# Nanobody substitutions against a Lokiarchaeota LIM domain protein

The target is a LIM zinc-binding domain-containing protein from a Candidatus Lokiarchaeota archaeon.

Target sequence: MSELVKCDVCGEEVPKDDSFSHAGKTLCEDCYIDAKMELKACDPMGVRSAKIIEEMTGKSGEESLTDEQKQIYDYIKSHDGAKKNDLADAFEMNEKEIENIFAILRRFELVKAEKRNEEIYLIPFN

Starting nanobody, numbered sequentially: QVQLQESGGGLVQAGGSLRLSCAASGSISSLSDYGWYRQAPGKQREFVAISFNGIIAYAGSVKGRFTISRDNAKNTVYLQMNSLEPEDTAVYYCNVGVAFNSYWGQGTQVTVSA

Predicted starting complex, target first:
């Protein structure tokens, strides 16, 4: 009988043989692929939604950020990139909270992910 | 994986109202962004209403008549459609974003008769 394990990201129960280890977490295949690769360069619907908001409000993506989102964006710019765990420590947030903010920043095309020496950095989009 | 189940479509006379629902299922507890799109026969899919980063936008043709909302406890998105016109006839699709993934519903038909 195959042992079932729970994905630390999405909560899905999968056989242990179908699970993956990444950054100290146990992940299902879908979440492992997302975590191992650079964050998807294209979420066309997410980017489209951000573009619609910019057009309808007349505000840039940067002008549309909350104070907290802006502080994290400014930190990334001033350090020419930052790791997710360094941001979590600096802002006293868990990594999931940082990931959610990064998703918003990415959809506004303000920040992207870059692989540096086997590690993932969040950097200005330019 | 997120599964979306849409409901509330149907046939209605012009001037009537419908409320569409889009319930998300699975292990995901929150939505980062959500919206409604529609596609009429022979036309491209067009945006109807979206919410992103706490900001709501409507297509000009539906502003003032349609209202997007959500029930956070149920992870359900709604589209209240009032003062329906025959030009609103289309298949309506729910779209939700979770992290970096977008999910679509199967669509629900709305038909507005003159």
């Amino acid at each position: 009988m195959s042992e079932l394990v729970k994905c630390d990201v999405c909560g899905e129960e999968v056989p242990k043989d179908d699970s993956f280890s990444h950054a100290g977490k146990t992940l299902c295949e879908d979440c492992y692929i997302d975590a191992k690769m650079e964050l998807k360069a294209c979420d066309p619907m997410g980017v489209r939604s951000a573009k619609i908001i910019e057009e309808m409000t007349g505000k840039s993506g940067e002008e549309s950020l909350t104070d907290e989102q802006k502080q994290i964006y400014d930190y990334i710019k001033s350090h020419d990139g930052a790791k997710k765990n360094d941001l979590a420590d600096a802002f006293e947030m868990n990594e999931k909270e940082i990931e959610n903010i990064f998703a918003i920043l990415r959809r506004f095309e303000l920040v992207k992910a870059e692989k540096r020496n086997e590690e993932i950095y969040l950097i200005p989009f330019n | 994986q997120v599964q979306l189940q849409e409901s509330g479509g149907g046939l209605v006379q012009a001037g009537g109202s419908l409320r569409l629902s889009c319930a998300a299922s699975g292990s995901i507890s929150s939505l980062s962004d959500y919206g409604w799109y529609r596609q009429a026969p022979g036309k491209q899919r067009e945006f109807v209403a979206i919410s992103f980063n706490g900001i709501i936008a409507y297509a000009g043709s539906v502003k003032g008549r349609f209202t997007i909302s959500r029930d956070n406890a149920k992870n359900t998105v709604y589209l209240q459609m009032n003062s329906l016109e025959p030009e609103d006839t289309a298949v309506y699709y729910c779209n939700v974003g979770v992290a970096f993934n977008s999910y679509w519903g199967q669509g629900t038909q709305v038909t507005v008769s003159a």

All structures and binding outcomes here are computed predictions, not measurements.

## CDR1 and the flank of CDR2

Problem: The binder's Ser32 hydrogen-bonds to target Arg107, and its Ile55 rests on target Ile53. What does S32L/I55Q do?

Solution: Predicted binding is improved, and this mutant becomes the running best. Leu32 lies against target Ile104 and Arg107, while Gln55 still meets Ile53. Nonpolar packing may be worth more here than the serine's hydrogen bond, but this mutant cannot separate the two substitutions.

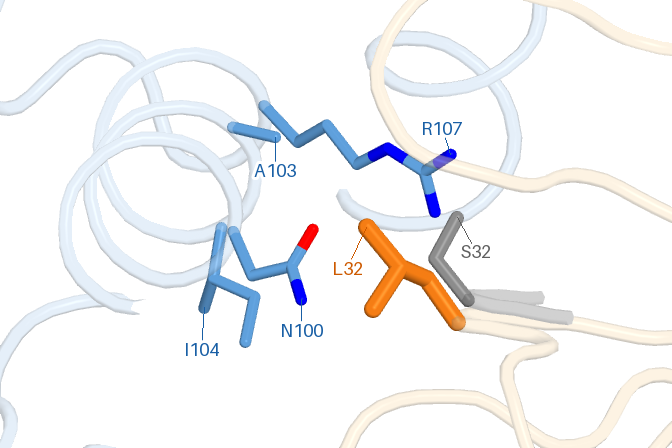
S32L near target Ile104 and Arg107, with the old side chain gray, the new one orange and target residues blue. Here and below, any dashes link polar atoms that lie close in one sampled model; the discussion ignores those that don't recur across predictions.

Problem: The binder's Leu31 has no lasting contact with the target. Does L31I matter?

Solution: The modelled interaction gets stronger, so L31I is carried forward. Ile31 makes no steady contact either, which suggests an indirect effect, perhaps through loop shape. Among other shifts, the backbone hydrogen bond to target Arg107 passes from the binder's Val98 to Ala99.

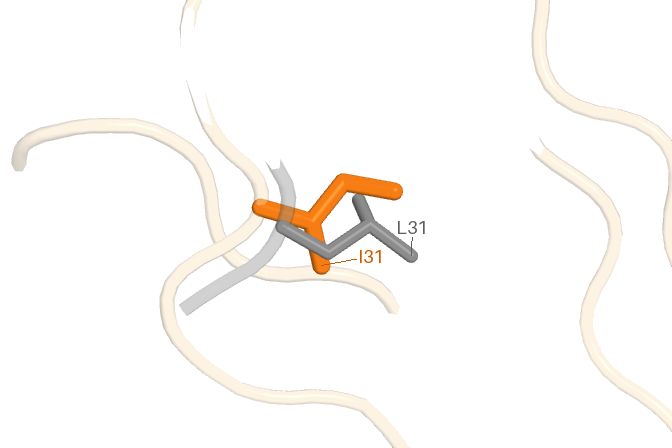
L31I, with no target residue near enough to draw.

## The aromatic positions 52 and 100

Problem: The binder's Phe52 sits among target Ala50, Ile104, Arg107 and Phe108. How does F52L fare?

Solution: Predicted binding is essentially unchanged, and the running best keeps Phe52. Leucine gives up target Ile104, reaches Ile53 and retains the other contacts, so it seems an adequate nonpolar substitute for the ring.

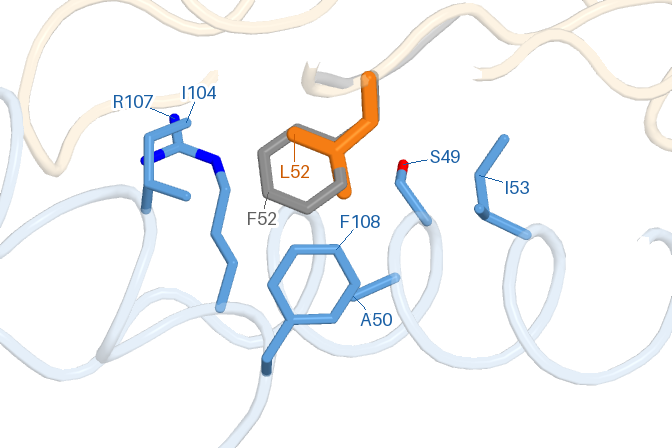
F52L among target Ala50, Ile53, Ile104, Arg107 and Phe108.

Problem: In CDR3, the binder's Phe100 touches target Leu39, Lys40, Phe102, Ala103 and Arg106. What follows from F100E?

Solution: The modelled interaction stays about level, and Phe100 is retained. Glu100 packs only against target Ala103 but forms a salt bridge with Arg106. The charge pair plausibly makes up for the lost ring contacts.

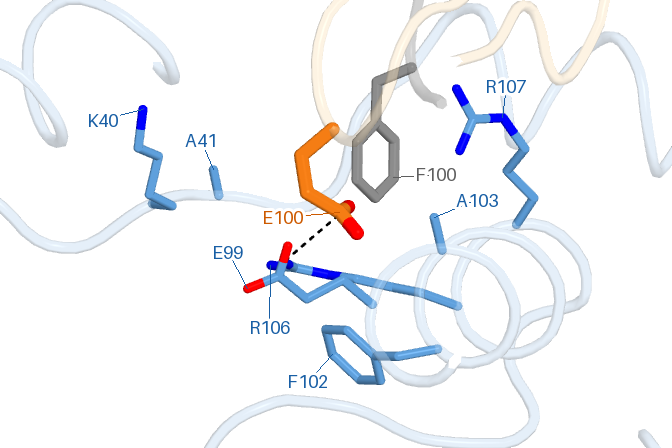
F100E beside target Lys40, Phe102, Ala103 and Arg106.

Problem: The binder's Phe52 occupies its pocket by target Ile104 and Phe108, and its Asn101 touches target Lys40. What about F52R/N101I?

Solution: Predicted binding is sharply reduced, and the mutant is dropped. It cannot be placed reliably on the target. A positive charge in a largely nonpolar pocket beside target Arg107 is a likely problem, although N101I may contribute.

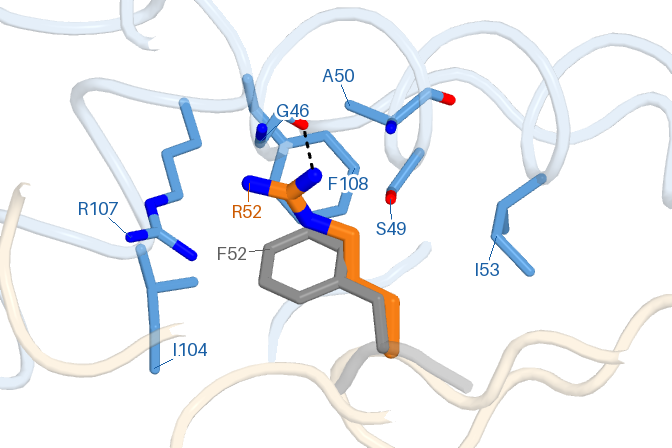
F52R with target Ala50, Ile104, Arg107 and Phe108.

## CDR1 along the target's helix

Problem: The binder's Leu32 leans on target Arg107, while its Ile56 only grazes target Ile53. What is the effect of L32N/I56E?

Solution: The modelled interaction gets much weaker, and neither substitution is kept. Asn32 still meets Arg107 and Glu56 still grazes Ile53, so the contacts explain little. A polar amide may suit the arginine's hydrocarbon stem less well than leucine, but the glutamate could share the blame.

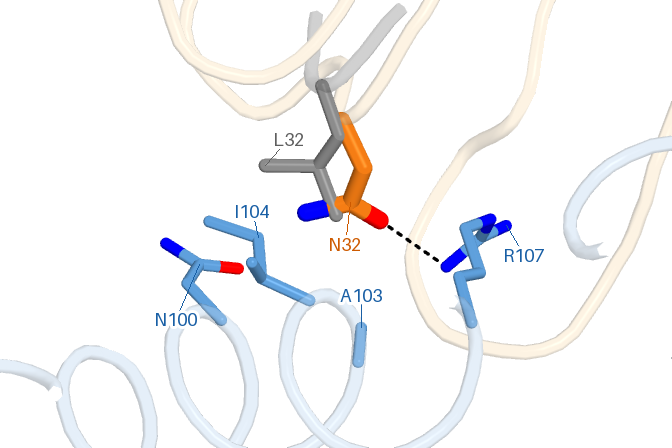
L32N near target Asn100, Ala103, Ile104 and Arg107.

Problem: The binder's Ser30 just brushes target Asn100. What happens with S30T?

Solution: Predicted binding is improved, making this the new running best. Thr30 lightly touches target Lys96 and Asn100. The added methyl might steady the loop, but such faint contacts do not explain the gain.

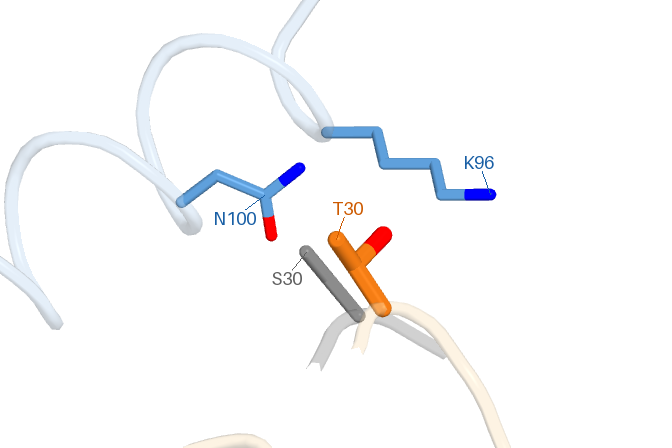
S30T near target Lys96 and Asn100, with the old binder laid onto the new pose.

Problem: The binder's Leu32 rests on target Arg107, and its Ser102 on target Asp43. How does L32N/S102N compare?

Solution: A large reduction in predicted binding leaves the running best in place. Asn102 touches target Met45 and hydrogen-bonds to Arg107, whereas Asn32 only skims the helix. Both mutants containing L32N lose heavily, which points to position 32 without isolating it.

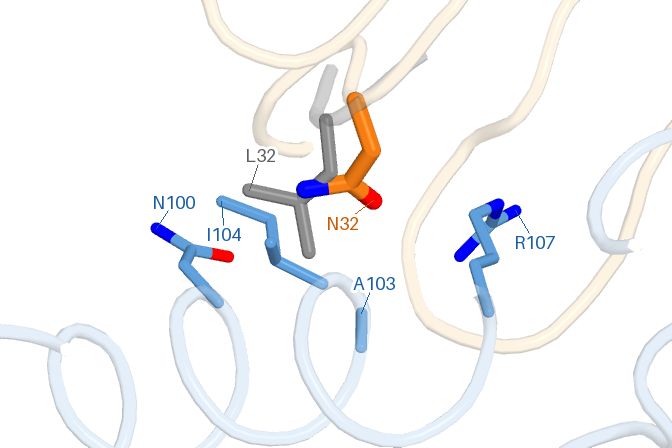
L32N beside target Asn100, Ala103 and Arg107.

## The centre of CDR2

Problem: The binder's Asn53 hydrogen-bonds to target Gln69 and the Ser64 backbone, and touches Phe108. What does N53L do?

Solution: The modelled interaction gets weaker, so Asn53 stays. Leu53 packs against target Ile104 and Phe108 but cannot make either hydrogen bond. The added nonpolar contact apparently does not repay that loss.

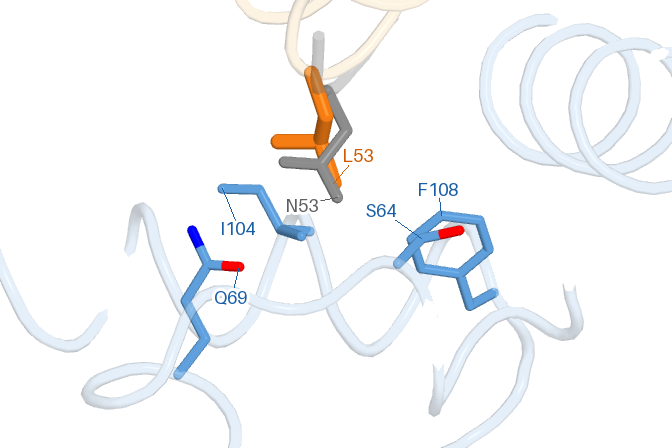
N53L with target Ser64, Gln69, Ile104 and Phe108, the old binder laid onto the new pose.

Problem: In the running best, Phe52 contacts target Ser49, Ala50, Ile53, Ile104, Arg107 and Phe108. Where does F52I lead?

Solution: Predicted binding is reduced, and the substitution is discarded. The isoleucine misses target Ile104 and Arg107. It branches closer to the backbone than leucine, which may keep it from reaching across the pocket.

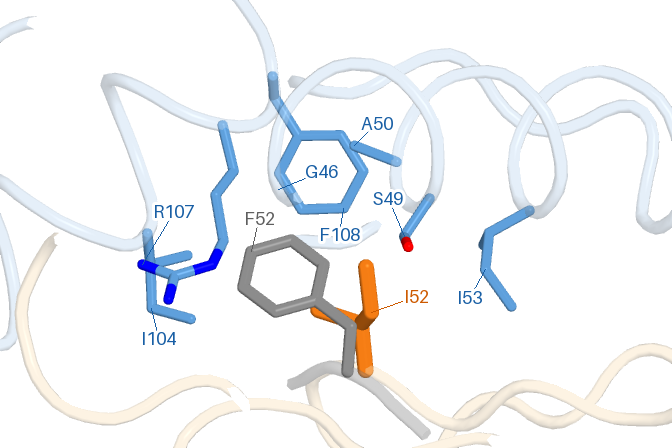
F52I among target Ser49, Ala50, Ile53, Ile104, Arg107 and Phe108.

Problem: The binder's Phe52 spans the gap between the target's Ala50 and Arg107 helices. What comes of F52N?

Solution: The modelled interaction gets far weaker, and Phe52 remains. Asn52 touches only target Ile53, and the binder's Leu32 loses its packing on Arg107. A small polar side chain probably leaves this pocket underfilled.

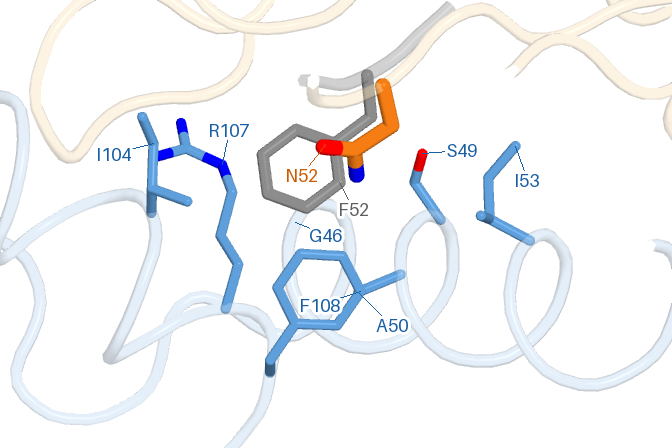
F52N with target Ala50, Ile53, Ile104, Arg107 and Phe108.

## Around the target's Arg106 and Arg107

Problem: The binder's Leu32 lies against target Arg107. What does L32S, a return to the starting residue, do?

Solution: Predicted binding is greatly reduced, so Leu32 is kept. Ser32 hardly reaches Arg107. This single substitution shows that leucine matters in the running best, probably as nonpolar cover for the arginine's stem, and suggests it contributed to the gain from S32L/I55Q.

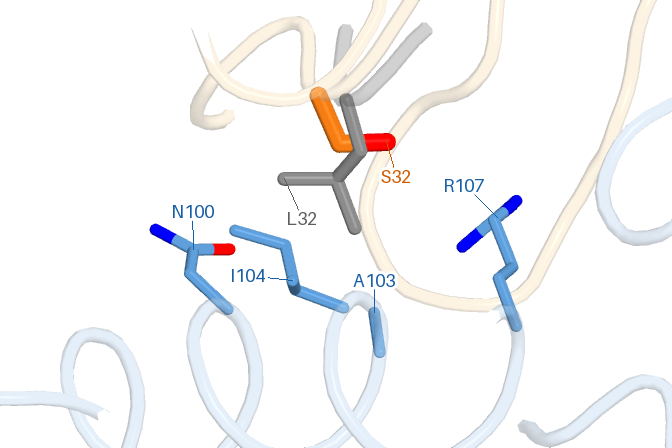
L32S near target Ala103, Ile104 and Arg107.

Problem: The binder's Phe100 now sits on target Phe102, Ala103 and Arg106. How does F100M fare?

Solution: The modelled interaction gets weaker, and the running best stands. Met100 keeps target Ala103 and Arg106 but leaves Phe102 for Lys40, Ala41 and Cys42. Methionine offers neither a flat ring nor glutamate's salt bridge, which may be why it falls short of both.

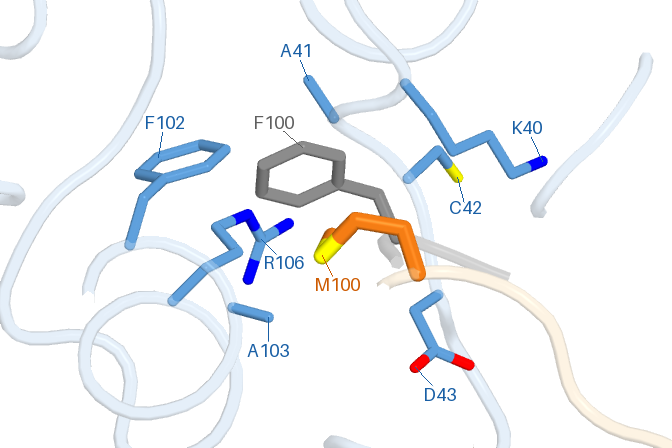
F100M with target Lys40, Ala41, Cys42, Phe102, Ala103 and Arg106.

Problem: The ring of the binder's Phe52 meets target Ile104, Arg107 and Phe108, among others. What if F52Y adds a hydroxyl?

Solution: Predicted binding is strongly reduced, and the mutant is set aside. Tyr52 keeps most contacts and even hydrogen-bonds to the target's Ile104 backbone. However, the binder's Leu32 and Asp33 lose their packing on target Arg107 and Ser49, respectively. The hydroxyl may crowd the pocket or be costly to bury.

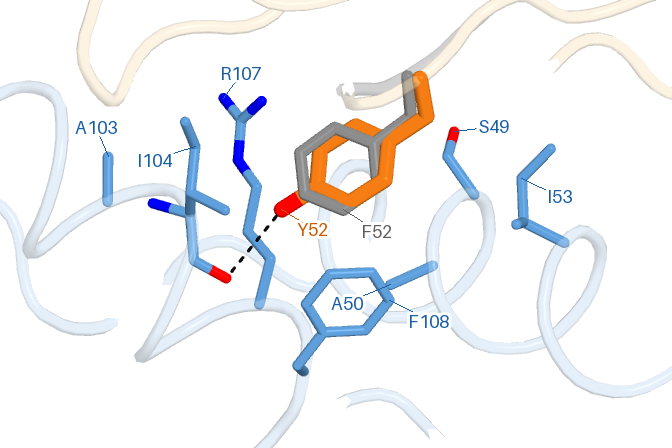
F52Y among target Ala50, Ile53, Ile104, Arg107 and Phe108.

## Across CDR2 and CDR3

Problem: The binder's Ile50 rests on target Ile52 and Ile53. What changes with I50T?

Solution: Predicted binding is about unchanged, and the running best retains Ile50. Thr50 still touches both isoleucines and adds a hydrogen bond to target Ser49, which may offset its smaller nonpolar surface.

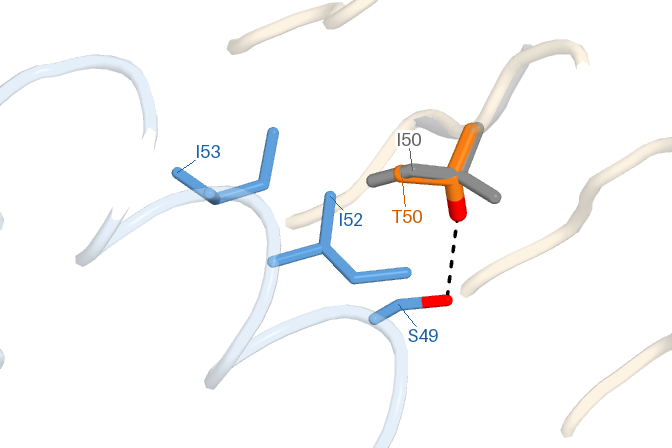
I50T with target Ser49, Ile52 and Ile53, the old binder laid onto the new pose.

Problem: The binder's Asn101 skims target Pro44 and Arg107, and its Ser102 touches target Asp43. What results from N101G/S102D?

Solution: The modelled interaction gets weaker, and the pair is not adopted. The binder shifts on the target, with Asp102 touching target Met45 and lying near Asp43, while Gly101 only grazes Arg107. Repulsion between the aspartates is a plausible cause, though glycine may also loosen the loop.

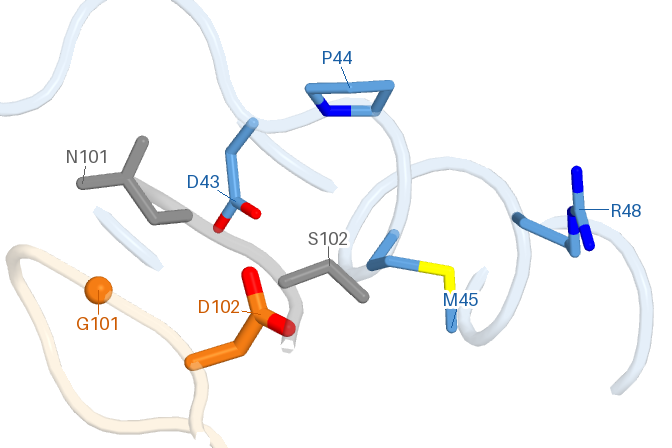
N101G/S102D near target Asp43, Pro44, Met45 and Arg48.

Problem: The binder's Asn53 touches target Phe108 and bonds to Gln69 and the Ser64 backbone. What is the outcome of N53W?

Solution: Predicted binding is reduced by a wide margin, so Asn53 stays. Trp53 packs only on target Ile104. Like leucine it forfeits both hydrogen bonds, and its bulk may add to the penalty.

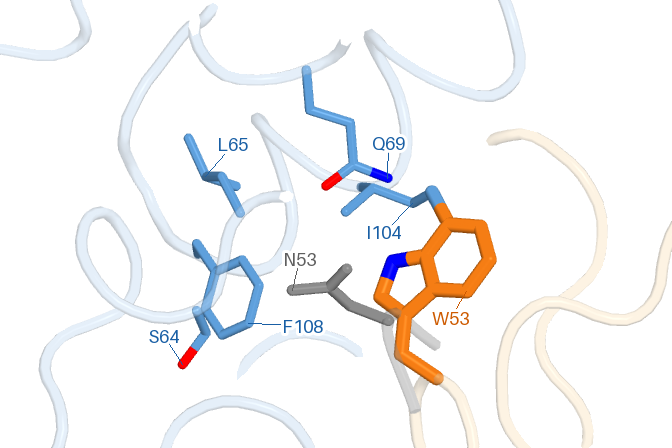
N53W with target Ser64, Leu65, Gln69, Ile104 and Phe108.

Problem: The binder's Phe52 lies between target Ala50 and Ile53 on one side and Ile104, Arg107 and Phe108 on the other. How does F52W do?

Solution: The modelled interaction gets much weaker, and Phe52 is kept. No trustworthy bound arrangement emerges, so contacts offer no explanation. The double ring may simply be too large for the pocket.

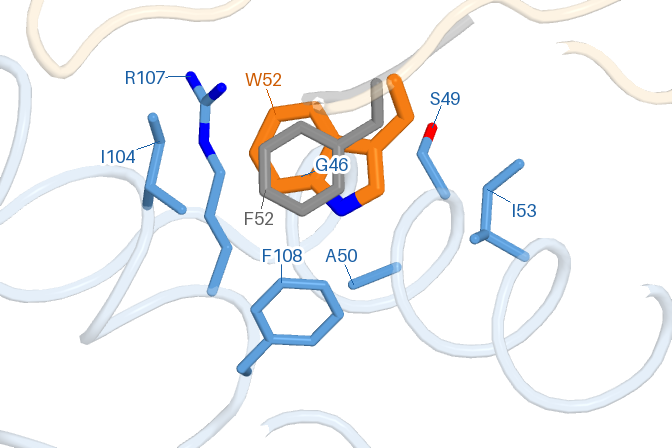
F52W with target Ala50, Ile53, Ile104, Arg107 and Phe108.

## The resulting design

The best design overall carries S30T/L31I/S32L/I55Q. Its predicted binding is greatly improved over the start, and its interface is modelled with confidence.

Final sequence: QVQLQESGGGLVQAGGSLRLSCAASGSISTILDYGWYRQAPGKQREFVAISFNGQIAYAGSVKGRFTISRDNAKNTVYLQMNSLEPEDTAVYYCNVGVAFNSYWGQGTQVTVSA

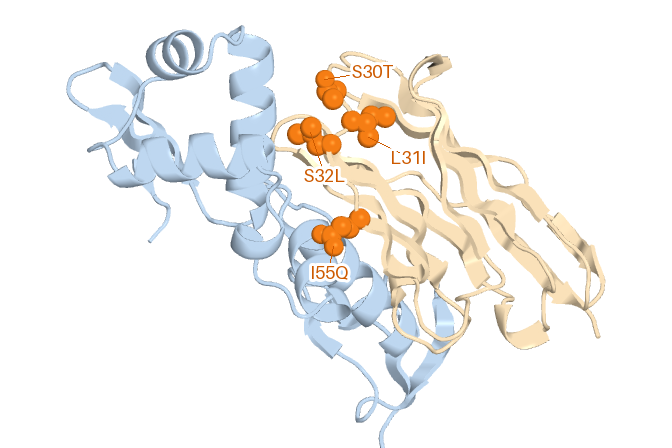
The whole final complex, with the target pale blue, the binder pale orange and side chains that differ from the start as orange spheres.

## What this target wants

The predictions favor a binder built around the target's Arg107 and the neighbouring nonpolar pocket. The binder's Leu32 packs on that arginine, Asp33 forms a salt bridge with it, and the Ala99 backbone hydrogen-bonds to it. Position 52 fills the pocket and is demanding: phenylalanine or leucine suits it, isoleucine less so. Position 53 prefers asparagine, with its hydrogen bonds to target Ser64 and Gln69.

There is more freedom at binder position 100, where phenylalanine or glutamate can engage target Arg106, and at 50, which accepts isoleucine or threonine. Thr30 and Ile31 are favored despite little or no direct contact.

The predictions argue against small polar residues at 32 or 52, rings larger than phenylalanine's at 52, leucine or tryptophan at 53, and methionine at 100. Arginine at 52 and an acid at 102, next to target Asp43, also look unfavorable, though each was tried only alongside another substitution.